The target is an SH3 domain-containing protein from Kribbella: MKAITMLRTATAVLAVGAAAMLGVGPAQAATTASDSVSVSATSATVIYDCIWKTDYGIYLFRTPTSTTADYFVGKGVLITDLGCTGPVDGRHYTDCGGGSRWVHIDGTKHGWAALSCITFQRRVVRA

Starting antibody Fv, numbered sequentially along its heavy (H:) and light (L:) chains: VH: EVQLVESGGGLVQPGGSLRLSCAASGFTISKKVMHWVRQAPGKGLEWVAYIFPGDGSTSYADSVKGRFTISADTSKNTAYLQMNSLRAEDTAVYYCARFGEGGSVPRDDDYWGQGTLVTVSS VL: DIQMTQSPSSLSASVGDRVTITCRASQSVDSKLAWYQQKPGKAPKLLIYSASSLQSGVPSRFSGSGSGTDFTLTISSLQPEDFATYYCQQLWTVPVTFGQGTKVEIK

In silico complex, binder last:
């Protein structure tokens, strides 16, 4: 898993299993050998991006409480919450069955999407 | 007070062109999806196109794709429908509209203009 | 594209009658359905949005019900001013589509 960056990349999900060691010579991996001296695994910060799909044509608002939208996204479009920051409380709305929670969407079209108008698809490991 | 006022309709020969205007007041069109809907004489309502002027997103009915172009000038708070290669079946009253539902906006009122007549006839 | 089919195409009724108009979508439109009233020479007027929500200023004798593919507009006690053509509209996906209309005439 990777650090959060300001750049977005589309990546295939790859599970880094329980392996992987730190960097000496030609990688790593091979050095699982041996020696079995206990090696403390270093935890890496794993970074995920969350992919959602719009269930309706929706506006993307400037803040979770704003009524000003700079972008409109059609139905059935994949949109991304970089870093899987998740929903936050905001303005009440009656669309899409109603709600008051919002997800920040990143990219060329960006802003806050009403949670009730989008469906979670998958998490992807940031490359 | 929100108002939508269409203009630019008239009589045109088949194959001709017209540009319709929808002047909006009482709100900023860059914040709402704007629609064109037409109604042939004695017939029902047919959606034509939309634009979200804030980001330029558009969509068209199949019956007009390639012939009609929806656009907007946010500095004039006006949406446009450029109609080319007009056919007799394009004869209709053309309404511009702002529907109250638009995804996750606060519920708002519907607004329609009074319509402008386009007649395509030899 | 989602086709919207209204029934009946026209009807005649007396003042005070209960009137029911149906709209069927060719595939689910969830609750993204509106009902409009249109009188000759005028733009359509919204009555019901989101399948069952009454628009502000619309008399309570109008009601809407349904979800998915089958929707109903009901006028509980028909009044002389309800003589008009009624349309359903789906806003689920583009192209936005309307039913063919139901003309309501007073006997």
């Amino acid at each position: 898993m990777k650090a959060i960056t300001m750049l977005r990349t589309a990546t295939a999900v790859l599970a880094v299993g329980a392996a992987a060691m730190l960097g000496v010579g030609p990688a790593q991996a091979a050095t699982t050998a041996s020696d079995s001296v206990s090696v403390s695994a270093t935890s890496a910060t794993v970074i995920y991006d969350c992919i959602w799909k719009t269930d309706y044509g929706i506006y993307l608002f400037r803040t979770p409480t704003s009524t000003t939208a700079d972008y409109f996204v059609g139905k059935g479009v994949l949109i991304t919450d970089l870093g899987c920051t998740g929903p936050v409380d905001g303005r009440h709305y009656t669309d899409c069955g109603g709600g008051s929670r919002w997800v920040h969407i990143d990219g060329t079209k960006h802003g806050w999407a009403a949670l009730s108008c989008i469906t979670f698809q998958r998490r992807v490991v940031r490359a | 007070e929100v108002q939508l006022v269409e203009s630019g309709g008239g009589l045109v020969q088949p194959g001709g062109s017209l540009r319709l205007s929808c002047a909006a007041s009482g709100f900023t069109i860059s914040k709402k999806v704007m629609h064109w809907v037409r109604q042939a004489p004695g017939k029902g309502l047919e959606w034509v196109a939309y634009i979200f002027p804030g980001d330029g997103s558009t969509s068209y009915a199949d019956s007009v794709k390639g012939r009609f172009t929806i656009s907007a000038d946010t500095s004039k708070n006006t949406a446009y429908l450029q109609m080319n290669s007009l056919r007799a079946e394009d004869t209709a009253v053309y309404y511009c509209a702002r529907f109250g539902e638009g995804g996750s906006v606060p519920r708002d009122d519907d607004y329609w203009g009074q319509g402008t007549l386009v007649t395509v006839s030899s | 594209d989602i086709q919207m089919t209204q029934s009946p195409s026209s009807l005649s009724a007396s003042v005070g009658d209960r009137v029911t108009i149906t709209c069927r979508a060719s595939q689910s439109v969830d609750s993204k359905l509106a009902w409009y009233q249109q009188k000759p020479g005028k733009a359509p007027k919204l009555l019901i949005y989101s399948a069952s929500s009454l628009q502000s200023g619309v008399p309570s004798r109008f009601s809407g019900s349904g979800s998915g593919t089958d929707f109903t507009l009901t006028i509980s006690s028909l009044q002389p001013e309800d003589f008009a053509t009624y349309y359903c509209q789906q806003l689920w996906t583009v192209p936005v589509t309307f039913g063919q209309g139901t003309k309501v005439e007073i006997k």

All structures and binding outcomes here are computed predictions, not measurements.

## Step 1: H:V33L

What does H:V33L, a longer hydrophobic side chain in CDR-H1, do?

Result: Computed binding goes up, and the substitution is carried forward. Leucine keeps valine's contact with target Phe72 but loses the packing and backbone hydrogen bond with target Tyr59. Elsewhere, H:Ser104 gains a hydrogen bond to target Asp95, while L:Lys32 and L:Trp92 let go of target Tyr56 and Lys75, respectively. These mixed changes do not clearly explain the gain.

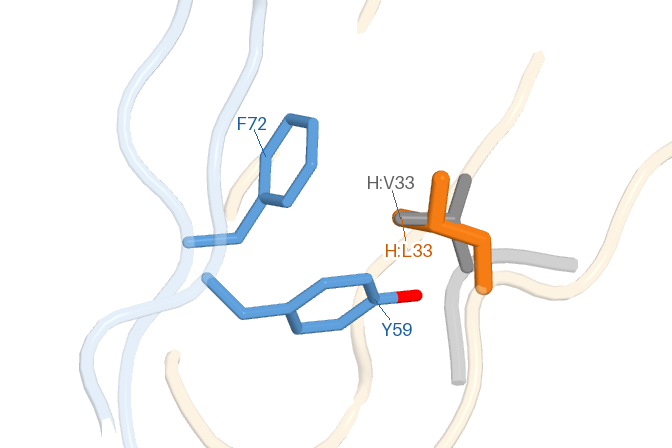
H:V33L beside target Tyr59 and Phe72, with the old side chain gray, the new one orange and target residues blue. Only one of the repeated predictions is pictured each time, with dashes for its possible hydrogen bonds; the text counts only contacts that most of the models share.

## Step 2: L:K32W

How does L:K32W, an aromatic replacing a charge in CDR-L1, fare?

Result: Predicted affinity is far lower, and the antibody cannot be placed reliably. In the best design so far, L:Lys32 forms a salt bridge with target Asp95, which bulky, neutral tryptophan cannot supply.

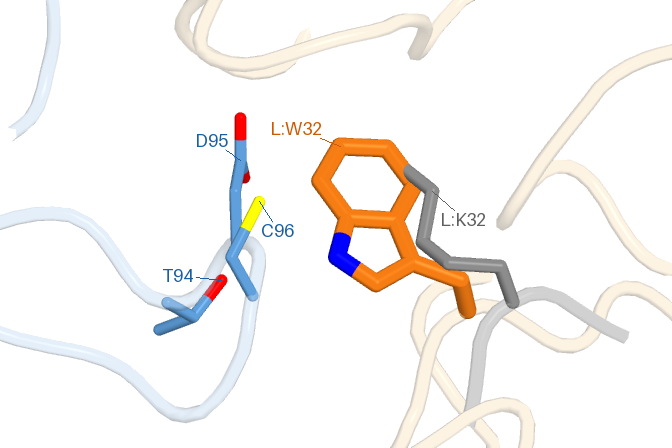
L:K32W beside target Thr94, Asp95 and Cys96.

## Step 3: H:F52W

What follows when H:F52W enlarges a ring in CDR-H2?

Result: The variant scores far below the best design so far, and its placement is uncertain. H:Phe52 nestles among target Tyr59, Asp70, Tyr71 and Phe72, a largely aromatic site that may not fit tryptophan's shape.

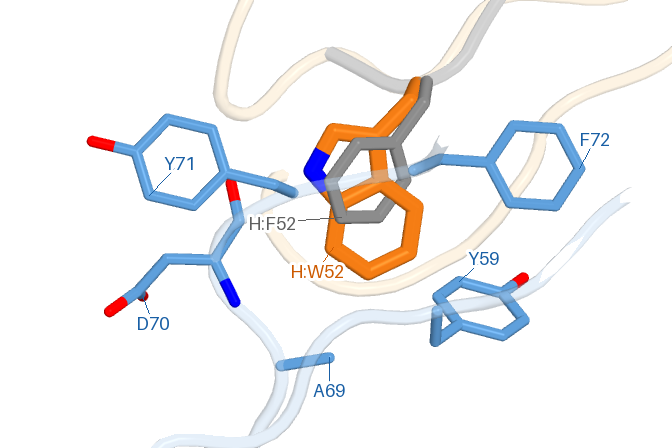
H:F52W overlaid on the earlier pose, with target Tyr59, Asp70, Tyr71 and Phe72.

## Step 4: H:G54Y

What does adding a ring to CDR-H2 with H:G54Y do?

Result: Computed binding goes down sharply, leaving no dependable complex. H:Gly54 only grazes target Asp70. Tyrosine may crowd that spot, or the loop may need glycine's backbone freedom.

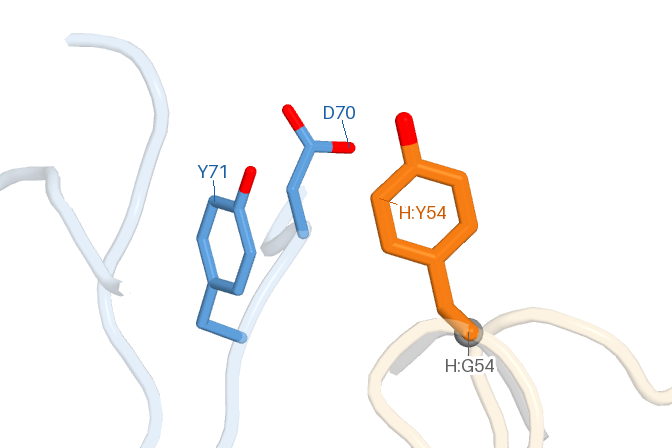
H:G54Y beside target Asp70 and Tyr71.

## Step 5: H:G103R, H:S104M, H:V105L

How do three larger CDR-H3 side chains, H:G103R, H:S104M and H:V105L, fare together?

Result: Predicted affinity is higher, and all three are carried forward. Where glycine hardly met the target, H:Arg103 lies against target Tyr56 and Asp95 and hydrogen-bonds to the backbone of target Gly57.

H:Met104 loses serine's side-chain hydrogen bond to target Asp95 but keeps the backbone bonds with target Arg91 and Asp95. Its packing spreads from target Tyr93 to include Phe61, Asp95, Trp102 and Ala114. H:Leu105 retains target Tyr59 and adds Phe61, while H:Glu101 loses its hydrogen bond and packing with target Tyr59. Covering more aromatic surface plausibly helps, though no single substitution can be credited.

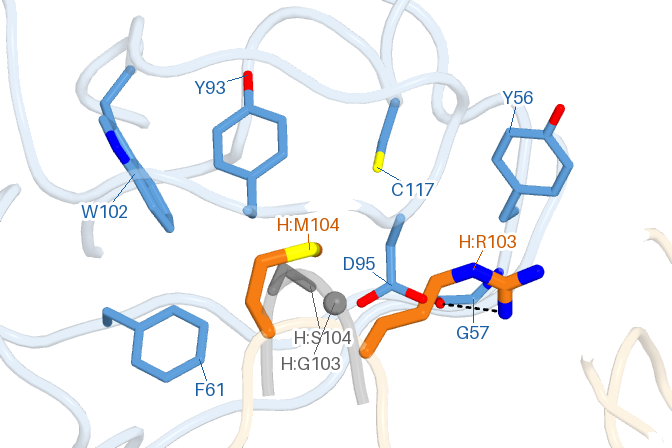
H:S104M and H:G103R among target Tyr56, Gly57, Phe61, Tyr93, Asp95 and Trp102.

## Step 6: H:P106T

What happens when H:P106T replaces the proline in CDR-H3?

Result: This is expected to be a much weaker binder, with no trustworthy pose. H:Pro106 rests against target Thr67, and its rigid ring may also brace the loop in a way threonine cannot.

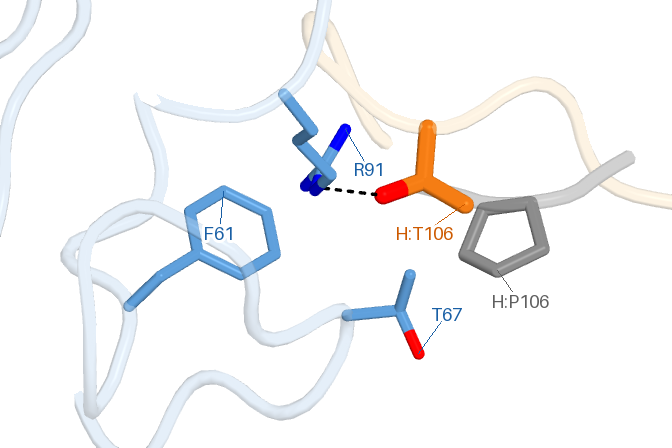
H:P106T beside target Phe61, Thr67 and Arg91.

## Step 7: H:L33A

What does trimming a CDR-H1 side chain with H:L33A do?

Result: It is predicted to diminish binding greatly, and the complex becomes uncertain. Alanine is probably too short to reproduce leucine's hydrophobic contact with target Phe72.

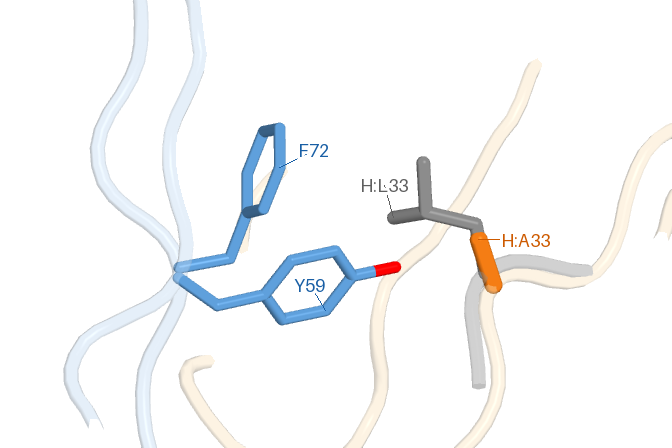
H:L33A overlaid on the earlier pose, with target Tyr59 and Phe72.

## Step 8: H:R103Q

What follows when H:R103Q removes a charge from CDR-H3?

Result: Computed binding is about unchanged, and arginine stays. Glutamine merely brushes the target, giving up close contact with target Tyr56 and Asp95 and the hydrogen bond to target Gly57. Those arginine interactions therefore appear dispensable.

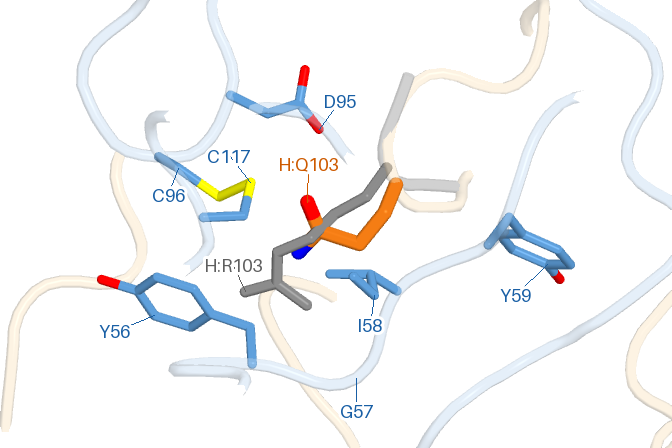
H:R103Q beside target Tyr56, Gly57, Asp95 and Cys96.

## Step 9: H:L33V

How does H:L33V, restoring the original CDR-H1 residue, fare?

Result: It scores far below the best design so far and cannot be positioned confidently. This agrees in direction with step 1. Yet valine reaches target Phe72 in the starting design, just as leucine does here, so that contact does not explain so large a drop.

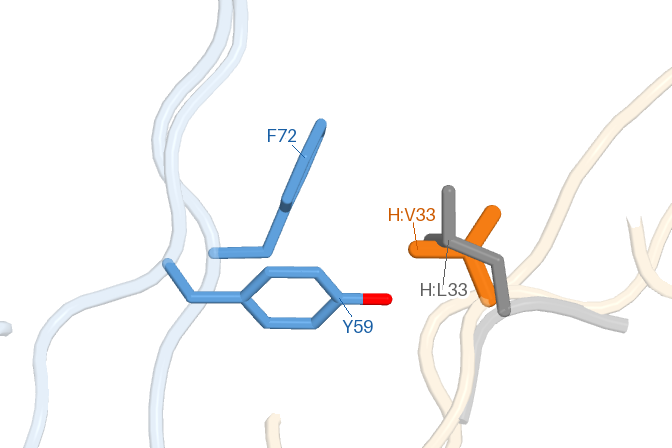
H:L33V beside target Tyr59 and Phe72.

## Step 10: H:L33F, H:F52I, H:L105Q

What do H:L33F, H:F52I and H:L105Q, one in each heavy CDR, do together?

Result: Predicted affinity is much lower, with no reliable complex. H:Phe33 adds bulk near target Phe72, H:Ile52 removes a ring from an aromatic cluster, and H:Gln105 puts a polar amide where leucine meets target Tyr59 and Phe61. Any could be responsible.

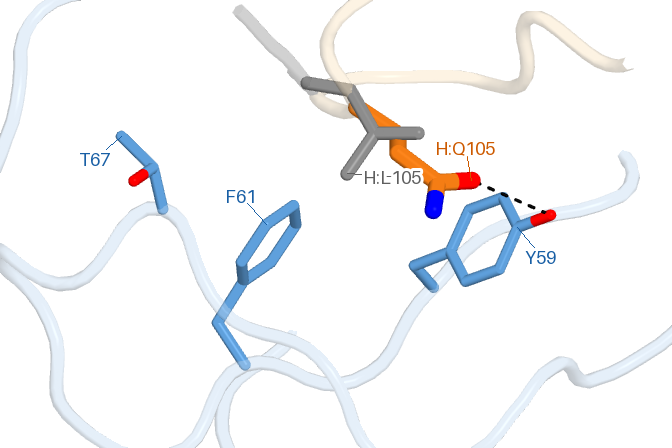
H:L105Q beside target Tyr59, Phe61 and Thr67.

## Step 11: H:K31S, H:L33V, H:R103P

What happens with H:K31S and H:L33V in CDR-H1 plus H:R103P in CDR-H3?

Result: Computed binding goes down steeply, and the pose is unresolved. Serine removes a salt bridge with target Asp70, along with a possible repulsion from target Arg62. Proline may distort the loop where arginine meets target Tyr56, Gly57 and Asp95. Since H:L33V alone gives a large drop, neither companion can be judged.

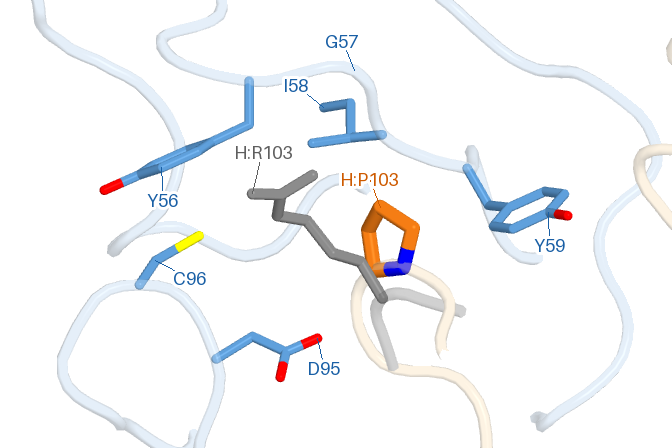
H:R103P beside target Tyr56, Gly57 and Asp95.

## Step 12: H:F52Y, H:G54R, H:D55Y

How does CDR-H2 respond to H:F52Y, H:G54R and H:D55Y?

Result: The variant is expected to be a far weaker binder and has no convincing placement. H:Asp55 contacts target Tyr71, hydrogen-bonds to the backbone of target Phe72 and forms a salt bridge with target Lys109. Replacing it while enlarging two neighbors may overcrowd this stretch, but the effects cannot be separated.

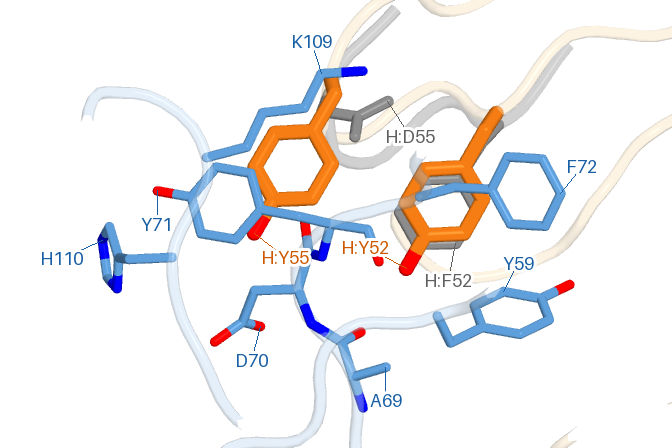
H:F52Y and H:D55Y overlaid on the earlier pose, with target Tyr59, Tyr71, Phe72 and Lys109.

## Step 13: H:L33I, H:G54I, H:L105F

What do the hydrophobic substitutions H:L33I, H:G54I and H:L105F do across the heavy CDRs?

Result: They are predicted to diminish binding severely, leaving the pose in doubt. They shift a branch point beside target Phe72, replace glycine near target Asp70 and introduce a ring by target Tyr59 and Phe61. Shape seems to matter beyond hydrophobicity, though no culprit is isolated.

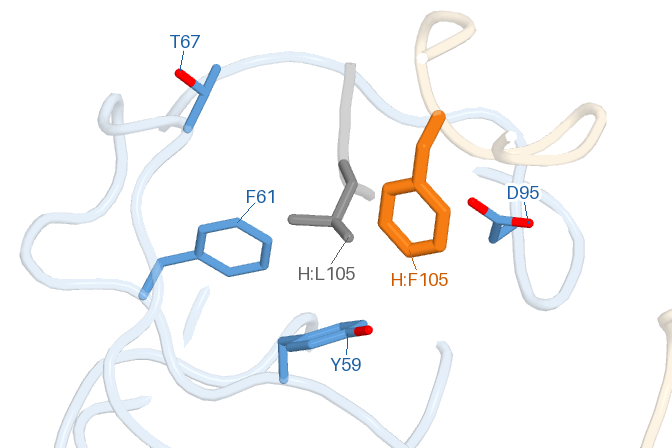
H:L105F overlaid on the earlier pose, with target Tyr59, Phe61, Thr67 and Asp95.

## Step 14: H:Y50F, H:S57Q, H:P106G

What follows from H:Y50F and H:S57Q in CDR-H2 with H:P106G in CDR-H3?

Result: Predicted affinity is far lower, and no credible complex emerges. H:Tyr50, which touches target Phe72, loses its hydroxyl. Glutamine may be too long for serine's hydrogen bonds to target Lys109 and the Phe72 backbone. Losing proline beside target Thr67 echoes step 6 and might suffice alone.

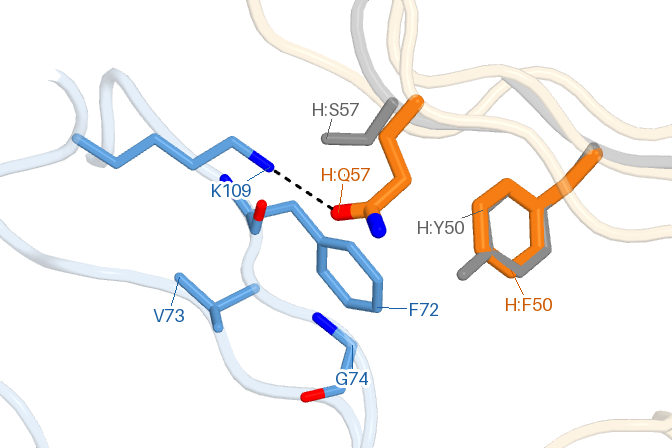
H:S57Q and H:Y50F beside target Phe72, Val73, Gly74 and Lys109.

## Step 15: H:F52L

How does H:F52L, an aliphatic replacement in CDR-H2, fare?

Result: It scores far below the best design so far, without a dependable pose. Since tryptophan also fares poorly, the site formed by target Tyr59, Asp70, Tyr71 and Phe72 seems to favor a flat ring of phenylalanine's size.

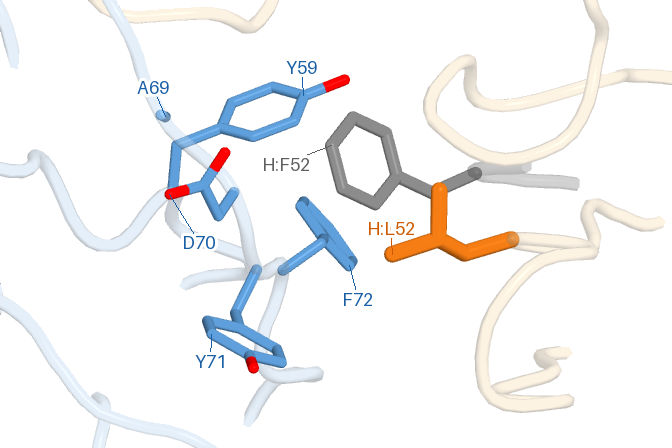
H:F52L beside target Tyr59, Asp70, Tyr71 and Phe72.

## Step 16: H:D55N

What happens when H:D55N turns a CDR-H2 acid into an amide?

Result: Computed binding goes up, and the substitution is kept. Asparagine preserves the contact with target Tyr71 and the hydrogen bond to the target Phe72 backbone, while the salt bridge with target Lys109 becomes a packing contact.

H:Ser57 trades its hydrogen bonds for packing against target Phe72, and H:Met104 loses its backbone bond with target Asp95. Meanwhile, H:Arg103 gains a salt bridge with that aspartate, and L:Thr93 a hydrogen bond to target Lys75. Negative charge at H:55 appears unnecessary, and the gain may reflect these wider adjustments.

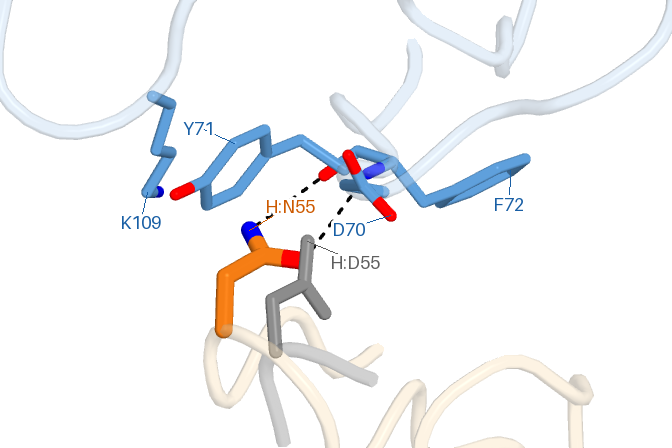
H:D55N beside target Asp70, Tyr71, Phe72 and Lys109.

## What the predictions favor

The best design overall carries H:V33L, H:D55N, H:G103R, H:S104M and H:V105L. Its predicted affinity is far higher than the starting design's, with moderate confidence in the modelled interface.

Final sequence: VH: EVQLVESGGGLVQPGGSLRLSCAASGFTISKKLMHWVRQAPGKGLEWVAYIFPGNGSTSYADSVKGRFTISADTSKNTAYLQMNSLRAEDTAVYYCARFGEGRMLPRDDDYWGQGTLVTVSS VL: DIQMTQSPSSLSASVGDRVTITCRASQSVDSKLAWYQQKPGKAPKLLIYSASSLQSGVPSRFSGSGSGTDFTLTISSLQPEDFATYYCQQLWTVPVTFGQGTKVEIK

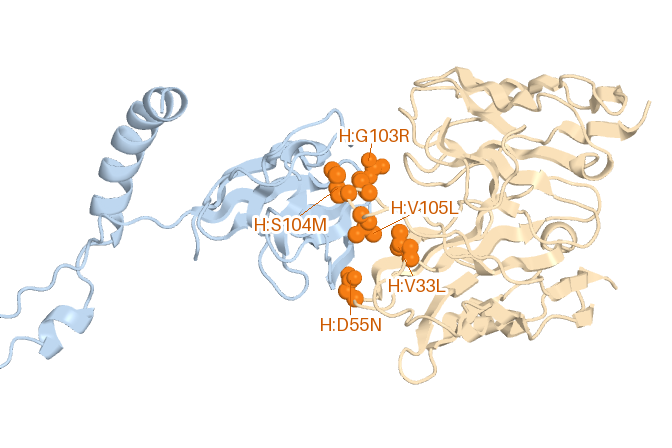
The final complex, with the target pale blue, the binder pale orange and side chains that differ from the start as orange spheres.

The predictions favor closely fitted hydrophobic side chains on the target's aromatic surface. Around target Tyr59 and Phe72, that means leucine at H:33 and phenylalanine at H:52, with a compact, neutral hydrogen-bonding asparagine at H:55. H:Met104 and H:Leu105, favored only as part of a group, together cover target Tyr59, Phe61, Tyr93 and Trp102. Near target Asp95, lysine is preferred to tryptophan at L:32, while H:103 accepts arginine or glutamine.

The predictions argue against shortening H:Leu33, enlarging or removing the ring of H:Phe52, adding bulk at H:Gly54 and replacing H:Pro106.